# A nanobody against a pyridoxamine 5'-phosphate oxidase domain protein

The target is a Ktedonobacterales protein containing a pyridoxamine 5'-phosphate oxidase N-terminal domain, and the binder is a 120-residue nanobody. All structures and binding effects described here are computed, not measured.

Target sequence: MSLELNPHVTERLRSDEIAWLNTVRPDGRPHSIPVWFLWEEESILIFSKPDNQKIRNLRQNHFVTLTLDNTRGGGDVVILEGTAELLEVGAANASIPTYNEKYSDGLKRIGVSPENFTKLYSQPIRIAITRLVG

Starting nanobody: EVQLVESGGGLVQAGGSLRLSCAASGFTFSDRIMYWYRQAPGKEREWVAAIFRRGTAKYADSVKGRFTISRDNSKNTVYLQMNSLKPEDTAVYYCNVPVTTWGKGSESYWGQGTQVTVSS

Predicted structure:
Amino acid sequence: MSLELNPHVTERLRSDEIAWLNTVRPDGRPHSIPVWFLWEEESILIFSKPDNQKIRNLRQNHFVTLTLDNTRGGGDVVILEGTAELLEVGAANASIPTYNEKYSDGLKRIGVSPENFTKLYSQPIRIAITRLVG
Amino acid sequence: EVQLVESGGGLVQAGGSLRLSCAASGFTFSDRIMYWYRQAPGKEREWVAAIFRRGTAKYADSVKGRFTISRDNSKNTVYLQMNSLKPEDTAVYYCNVPVTTWGKGSESYWGQGTQVTVSS
Repeated sequence: MSLELNPHVTERLRSDEIAWLNTVRPDGRPHSIPVWFLWEEESILIFSKPDNQKIRNLRQNHFVTLTLDNTRGGGDVVILEGTAELLEVGAANASIPTYNEKYSDGLKRIGVSPENFTKLYSQPIRIAITRLVG
Repeated sequence: EVQLVESGGGLVQAGGSLRLSCAASGFTFSDRIMYWYRQAPGKEREWVAAIFRRGTAKYADSVKGRFTISRDNSKNTVYLQMNSLKPEDTAVYYCNVPVTTWGKGSESYWGQGTQVTVSS
């Protein structure tokens, strides 16, 4: 029924700060950007600014890949395939405390309160992981 | 066709209980996170609860400890048990699911809603 991930991959999903989210533009050209994310319940939660390029891409094409790489030489790369869903405002609110816990140092670094971050990054995206590629 | 049909609403006195149901069809129910929202007159729709594929539940602070969301995958049904109801819980309650369709990306589906009225 669901994808089973080994302990190494699940630890990377729990602990890595960024993932590279790959989406497809309406004209077929690829798009890749770094994102913060939370791994929960076999899915990935991202909070995004509304109406940016990745959101426009996902309105037409829900297929994504995610890449985790925290090495300089590419020696331990995690690549996942998934399908992305744009959630209604508020649908991920219960996960905000856990998300803020993961990114407490990151929020301090960029000088943004958790409240202001939530206002700015108001579009939740949930990605169901369908395949471990490598 | 995705369809969501809520039922179980009604009039109840403060302190009472109601159980809402949402029957779902047109998608693979067991693969989806299911959501309850509510909308009081003159207010924006607000999230109430979510239930993940394997049964983990999340709640808005305003209902935590009083409401319980559950699911029965064999019946394609999600439930909301509402206890210790207060007048401020008065709203139309909606079931919601985001679903992707080929060629259209992500799209959100809503039921017709069921009215809950809590009298003081």

The site centres on the target's strand and loop from T83 to G90 and the helix that follows, flanked by H62 and the acidic stretch E40 to E42. Numbering is sequential along each chain, with no antibody scheme. Each round is compared with the parent sequence, the best design so far.

## Round 1: P98V + T101Q

The predicted effect of P98V + T101Q is positive. In CDR3, valine rests against the target's E85 and L87 as proline did. T101 only grazed the target's H62, whereas Q101 forms a backbone hydrogen bond to it. Either swap could be responsible, and both enter the parent sequence.

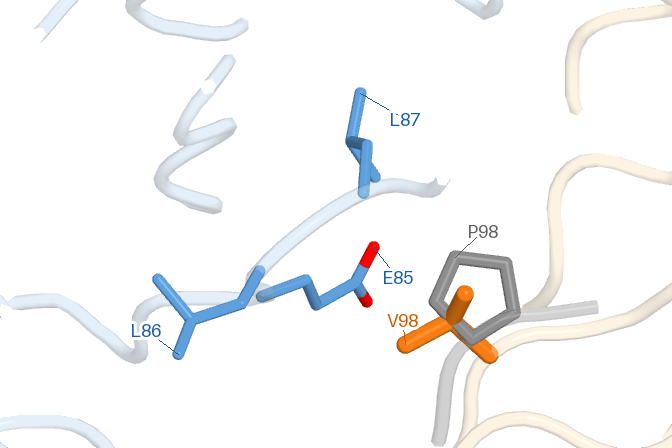
P98V beside the target's E85, L86 and L87, with the old side chain gray, the new one orange and target residues blue. The close-ups each come from a single predicted structure, whose polar contacts are dashed; the text counts only contacts that most of the models share.

## Round 2: R32H + G105N

With R32H + G105N, predicted affinity decreases sharply. No reliable pose emerges, so only the old contacts offer clues. R32 in CDR1 forms a salt bridge with the target's E85, which a shorter, mostly neutral histidine would struggle to keep. G105 in CDR3 skims target residues L58 to H62.

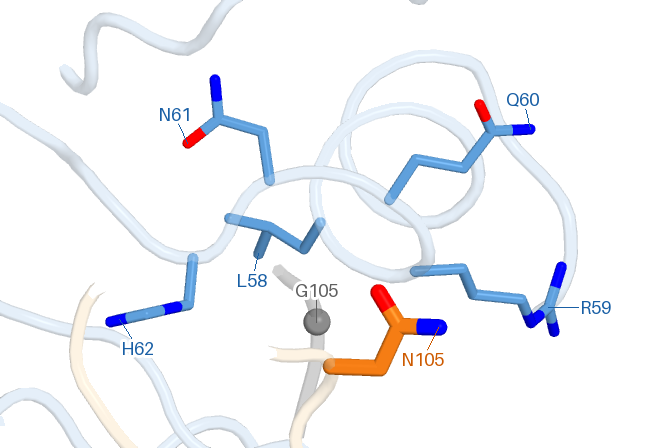
G105N near the target's L58 to H62, with the variant overlaid on the earlier pose.

## Round 3: I33L + T56R

I33L + T56R has a strongly negative predicted effect, and the binding position becomes uncertain. I33 in CDR1 lies just within reach of the target's R126, while T56 in CDR2 hydrogen-bonds to the target's E41. Arginine complements that acid in charge but may be too long.

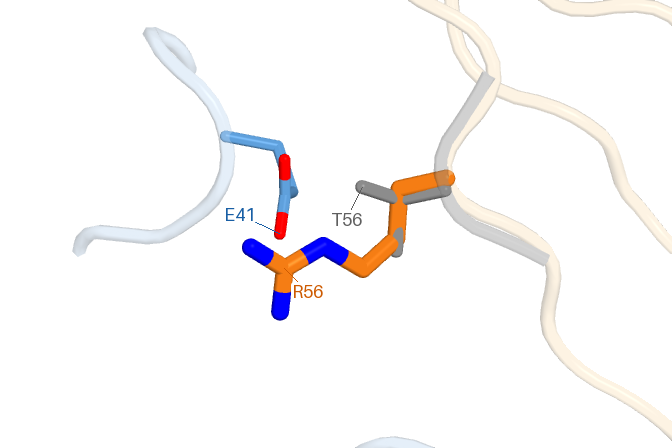
T56R beside the target's E41.

## Round 4: Y35I

Predicted affinity decreases steeply with Y35I, leaving no dependable pose. The CDR1 tyrosine lies against the target's A91, and a shorter, branched isoleucine probably cannot fill the space of its ring.

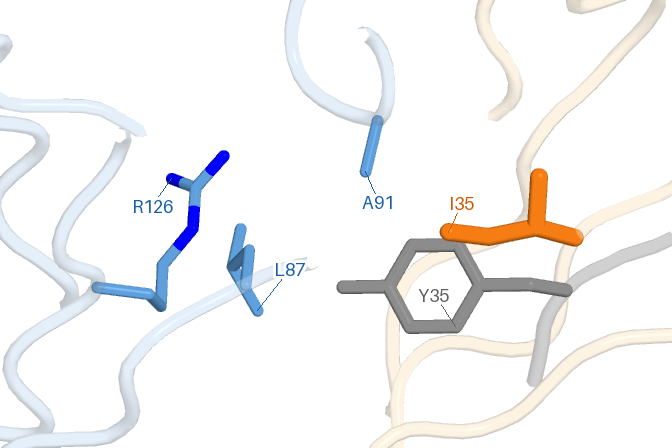
Y35I with the target's L87, A91 and R126.

## Round 5: G105F + S108Y

For G105F + S108Y, the predicted effect is strongly negative. The nanobody cannot be placed reliably. Both swaps put large rings at small CDR3 positions, and one removes the serine that hydrogen-bonds to the target's E88, so crowding is plausible at either.

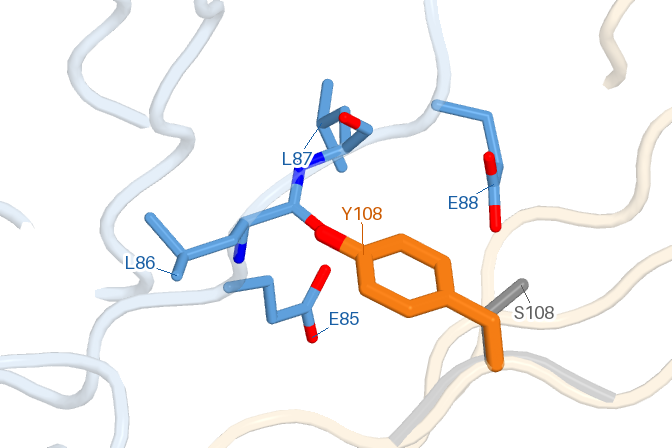
S108Y near the target's E85 to E88, superimposed on the earlier pose.

## Round 6: F52L + S106A

F52L + S106A brings a large decrease in predicted affinity and no trustworthy pose. F52 in CDR2 lies against the target's E41 and R126, and S106 in CDR3 hydrogen-bonds to the target's L86 backbone. Losing the ring, the hydroxyl or both could explain the result.

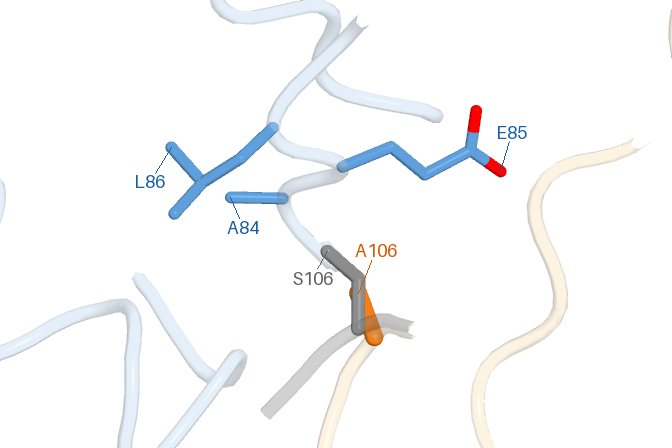
S106A near the target's A84, E85 and L86, overlaid on the earlier pose.

## Round 7: W102T

Predicted affinity increases with W102T. The CDR3 tryptophan leaned on the target's F63, while threonine only brushes F63 and H62. The contacts do not explain the gain, though a smaller residue may let the loop settle more easily. T102 is carried forward.

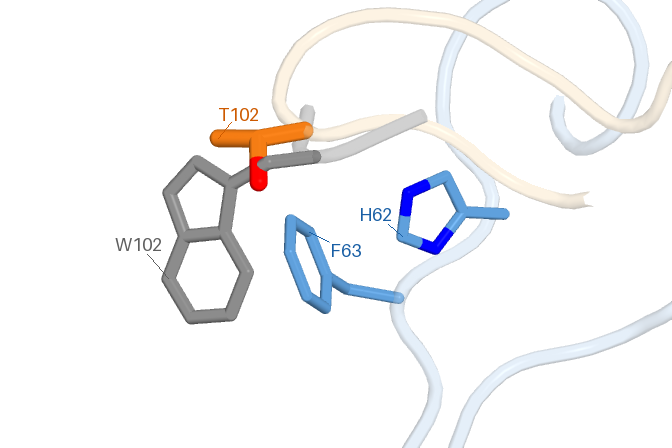
W102T beside the target's H62 and F63.

## Round 8: T100P + T102W

T100P + T102W leaves predicted affinity essentially unchanged. Proline extends this CDR3 position's contact from the target's H62 to T83 and E85, but the restored tryptophan only grazes H62. The binder's G105 gains a backbone hydrogen bond, while its S106 loses contacts with the target's L58, E85 and L86. Gains and losses may cancel, and the parent sequence stands.

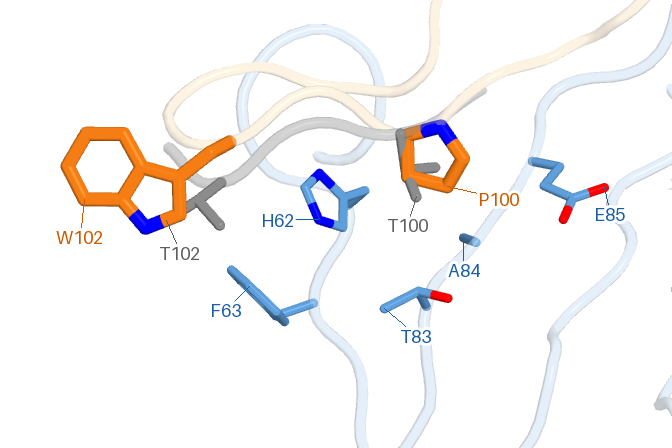
T100P + T102W with the target's H62, F63 and T83 to E85.

## Round 9: T56Q + G105Q

The predicted effect of T56Q + G105Q is strongly negative, with no well-defined pose. Glutamine may overshoot the hydrogen bond that T56 makes to the target's E41. At binder position 105, it may crowd a loop that needs glycine's flexibility.

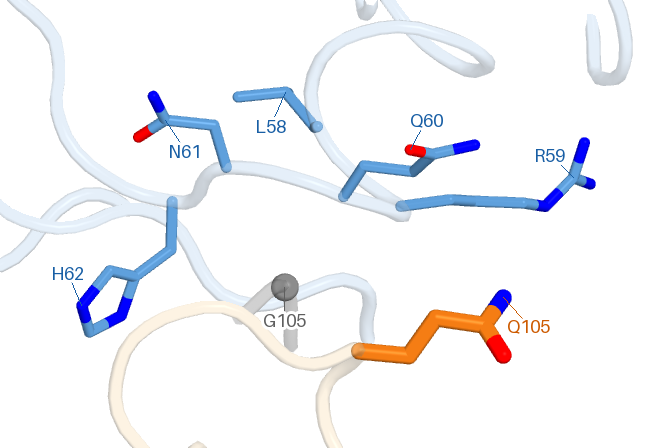
G105Q near the target's L58 to H62.

## Round 10: T56L + T100A

With T56L + T100A, predicted affinity decreases greatly. Leucine still touches the target's E41 but cannot hydrogen-bond to it, and alanine keeps the contact with the target's H62. The binder's Y37 and K104 lose hydrogen bonds to the target's E88 and H62 backbones, which a new one from G105 apparently cannot offset.

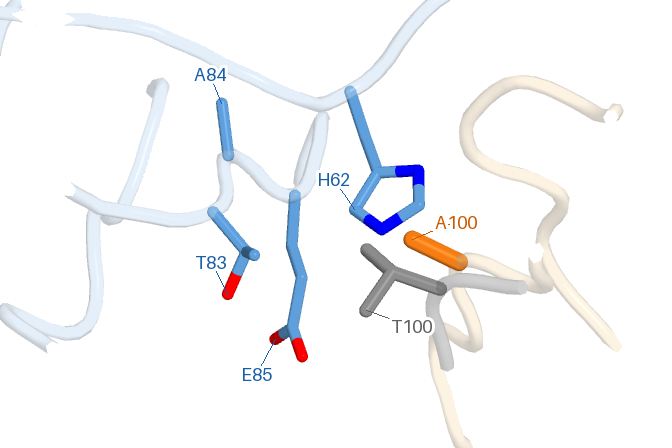
T100A with the target's H62 and T83 to E85.

## Round 11: D31E + T100L

D31E + T100L has a positive predicted effect. Neither acid at position 31 in CDR1 makes lasting target contact. Leucine reaches beyond the target's H62 to T83 and E85, plausibly covering their nonpolar portions, although the binder's S106 loses some contacts. L100 is the likelier contributor, and both swaps join the parent sequence.

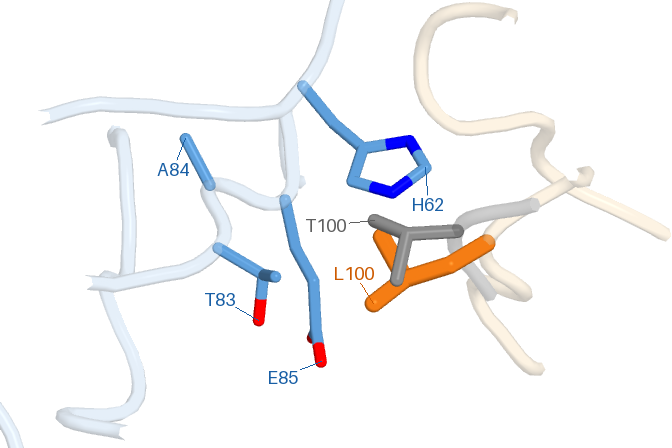
T100L with the target's H62 and T83 to E85.

## Round 12: K58N + S106R

Predicted affinity decreases heavily with K58N + S106R. The CDR2 lysine formed a salt bridge with the target's E40, and the serine bonded to the target's L86 backbone. The nanobody now adopts a different pose, with N58 at the target's H62, T83 and A84, and R106 against the target's L5. Losing either anchor could prompt the move.

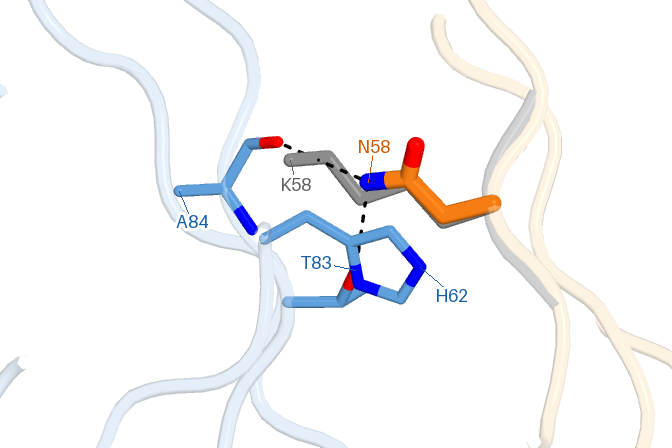
K58N near the target's H62, T83 and A84, with the old binder overlaid on the new pose.

## Round 13: L100N

For L100N, the predicted effect is strongly negative. Asparagine keeps the target's H62 but loses T83 and E85, and the binder's Y37 gives up its bond to the target's E88 backbone. Because the two side chains are similar in size, this lone swap suggests that leucine's nonpolar character matters.

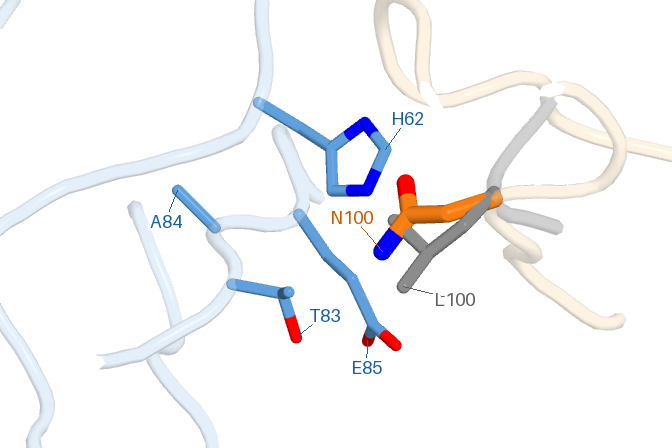
L100N with the target's H62 and T83 to E85.

## Round 14: V98T

V98T decreases predicted affinity. Threonine retains contact with the target's E85 but not L87, and the binder's Y37 again loses its bond to the target's E88 backbone. The swap exchanges a methyl for a hydroxyl, which probably suits the neighbouring leucine poorly.

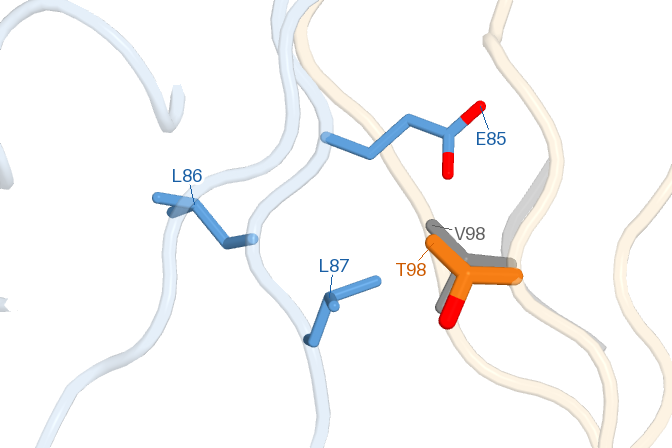
V98T beside the target's E85, L86 and L87.

## Round 15: E31S + L100A

A large decrease in predicted affinity follows E31S + L100A. Binder position 31 still has no stable partner, while alanine reaches the target's H62 but falls short of T83 and E85. The binder's Y37 and K104 lose hydrogen bonds, despite gains elsewhere. The shortened side chain at 100 is the likelier cause.

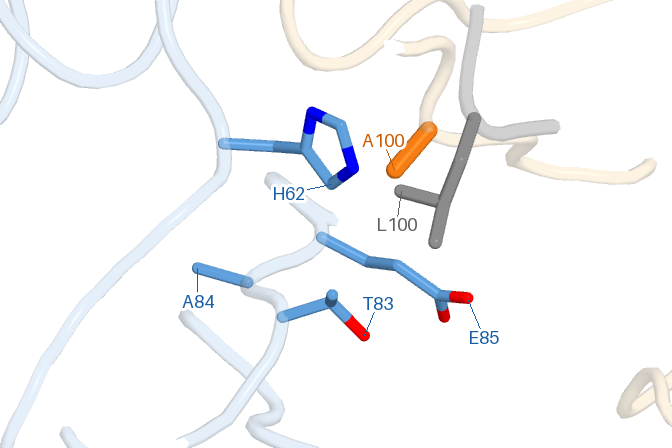
L100A with the target's H62 and T83 to E85.

## Round 16: K58N + L100S

The predicted effect of K58N + L100S is strongly negative. N58 keeps the target's A94 but loses E41 and the E40 salt bridge, and S100 touches only the target's H62. The pose shifts, and the binder's Y37 and K104 shed hydrogen bonds. Both swaps may contribute.

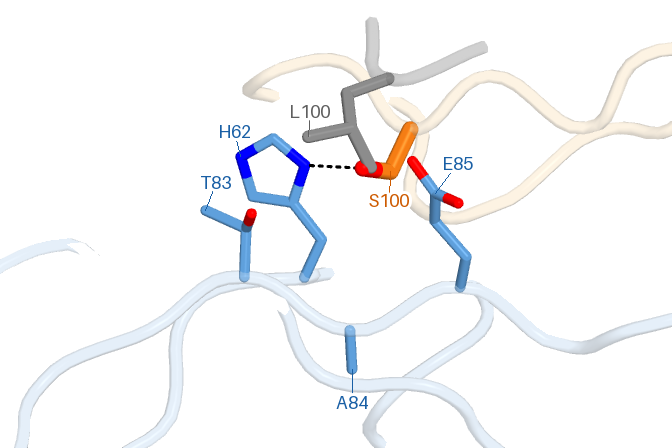
L100S with the target's H62 and T83 to E85.

## Round 17: F52E + G105L

With F52E + G105L, predicted affinity decreases sharply. Glutamate gives up the ring's contacts with the target's E41 and R126. It hydrogen-bonds to the target's S43 but sits close to E42, where like charges should repel. L105 meets the target's R59, the pose shifts, and the binder's Y35 and Y37 lose contacts despite new ones nearby.

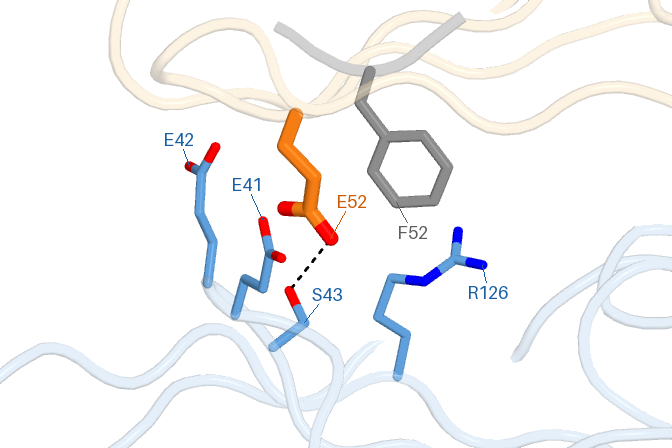
F52E with the target's E41, E42, S43 and R126.

## Round 18: R53H + S108R

R53H + S108R has a strongly negative predicted effect and yields no credible pose. R53 in CDR2 hydrogen-bonds to the target's M1 backbone, and S108 to the target's E88. Histidine may be too short for the first role and arginine too bulky for the second.

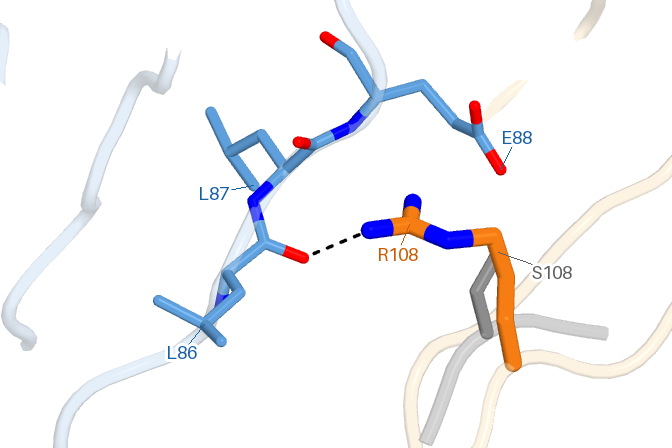
S108R near the target's L86, L87 and E88.

## What this target wants from a binder

The best design comes from round 11 and carries D31E + P98V + T100L + T101Q + W102T. Its predicted affinity is far higher than the starting nanobody's, and its interface is modelled with confidence.

Final nanobody: EVQLVESGGGLVQAGGSLRLSCAASGFTFSERIMYWYRQAPGKEREWVAAIFRRGTAKYADSVKGRFTISRDNSKNTVYLQMNSLKPEDTAVYYCNVVVLQTGKGSESYWGQGTQVTVSS

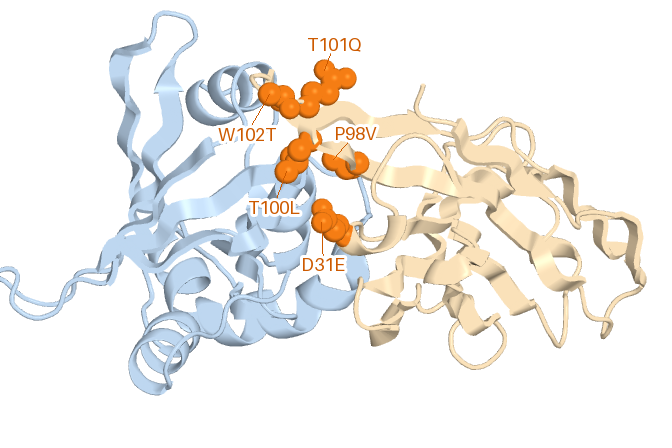
The final complex, with the target pale blue, the binder pale orange and side chains that differ from the start as orange spheres.

In CDR3, the predictions favor nonpolar side chains over the target's strand: V98 against E85 and L87, and L100 across H62, T83 and E85. They also prefer threonine to tryptophan at binder position 102.

Around this centre, the favored design pairs the binder's R32, R54 and K58 with the target's E85, E42 and E40. Small hydroxyl residues T56, S106 and S108 bond to the target's E41, L86 backbone and E88, while the binder's Q101 and K104 hold H62 through their backbones. The binder's aromatic Y35, Y37, W47 and W110 cover the target from E88 to A94, and its F52 meets E41 and R126. Of these aromatics, only Y35 is changed on its own, and the framework residues go untested.

The predictions disfavor polar residues at binder positions 98 and 100, a shortened side chain at 100, and isoleucine in place of Y35. With less certainty, since those swaps come in pairs, they also argue against an acid at 52, losing the charge at 32 or 58, and enlarging T56, G105, S106 or S108.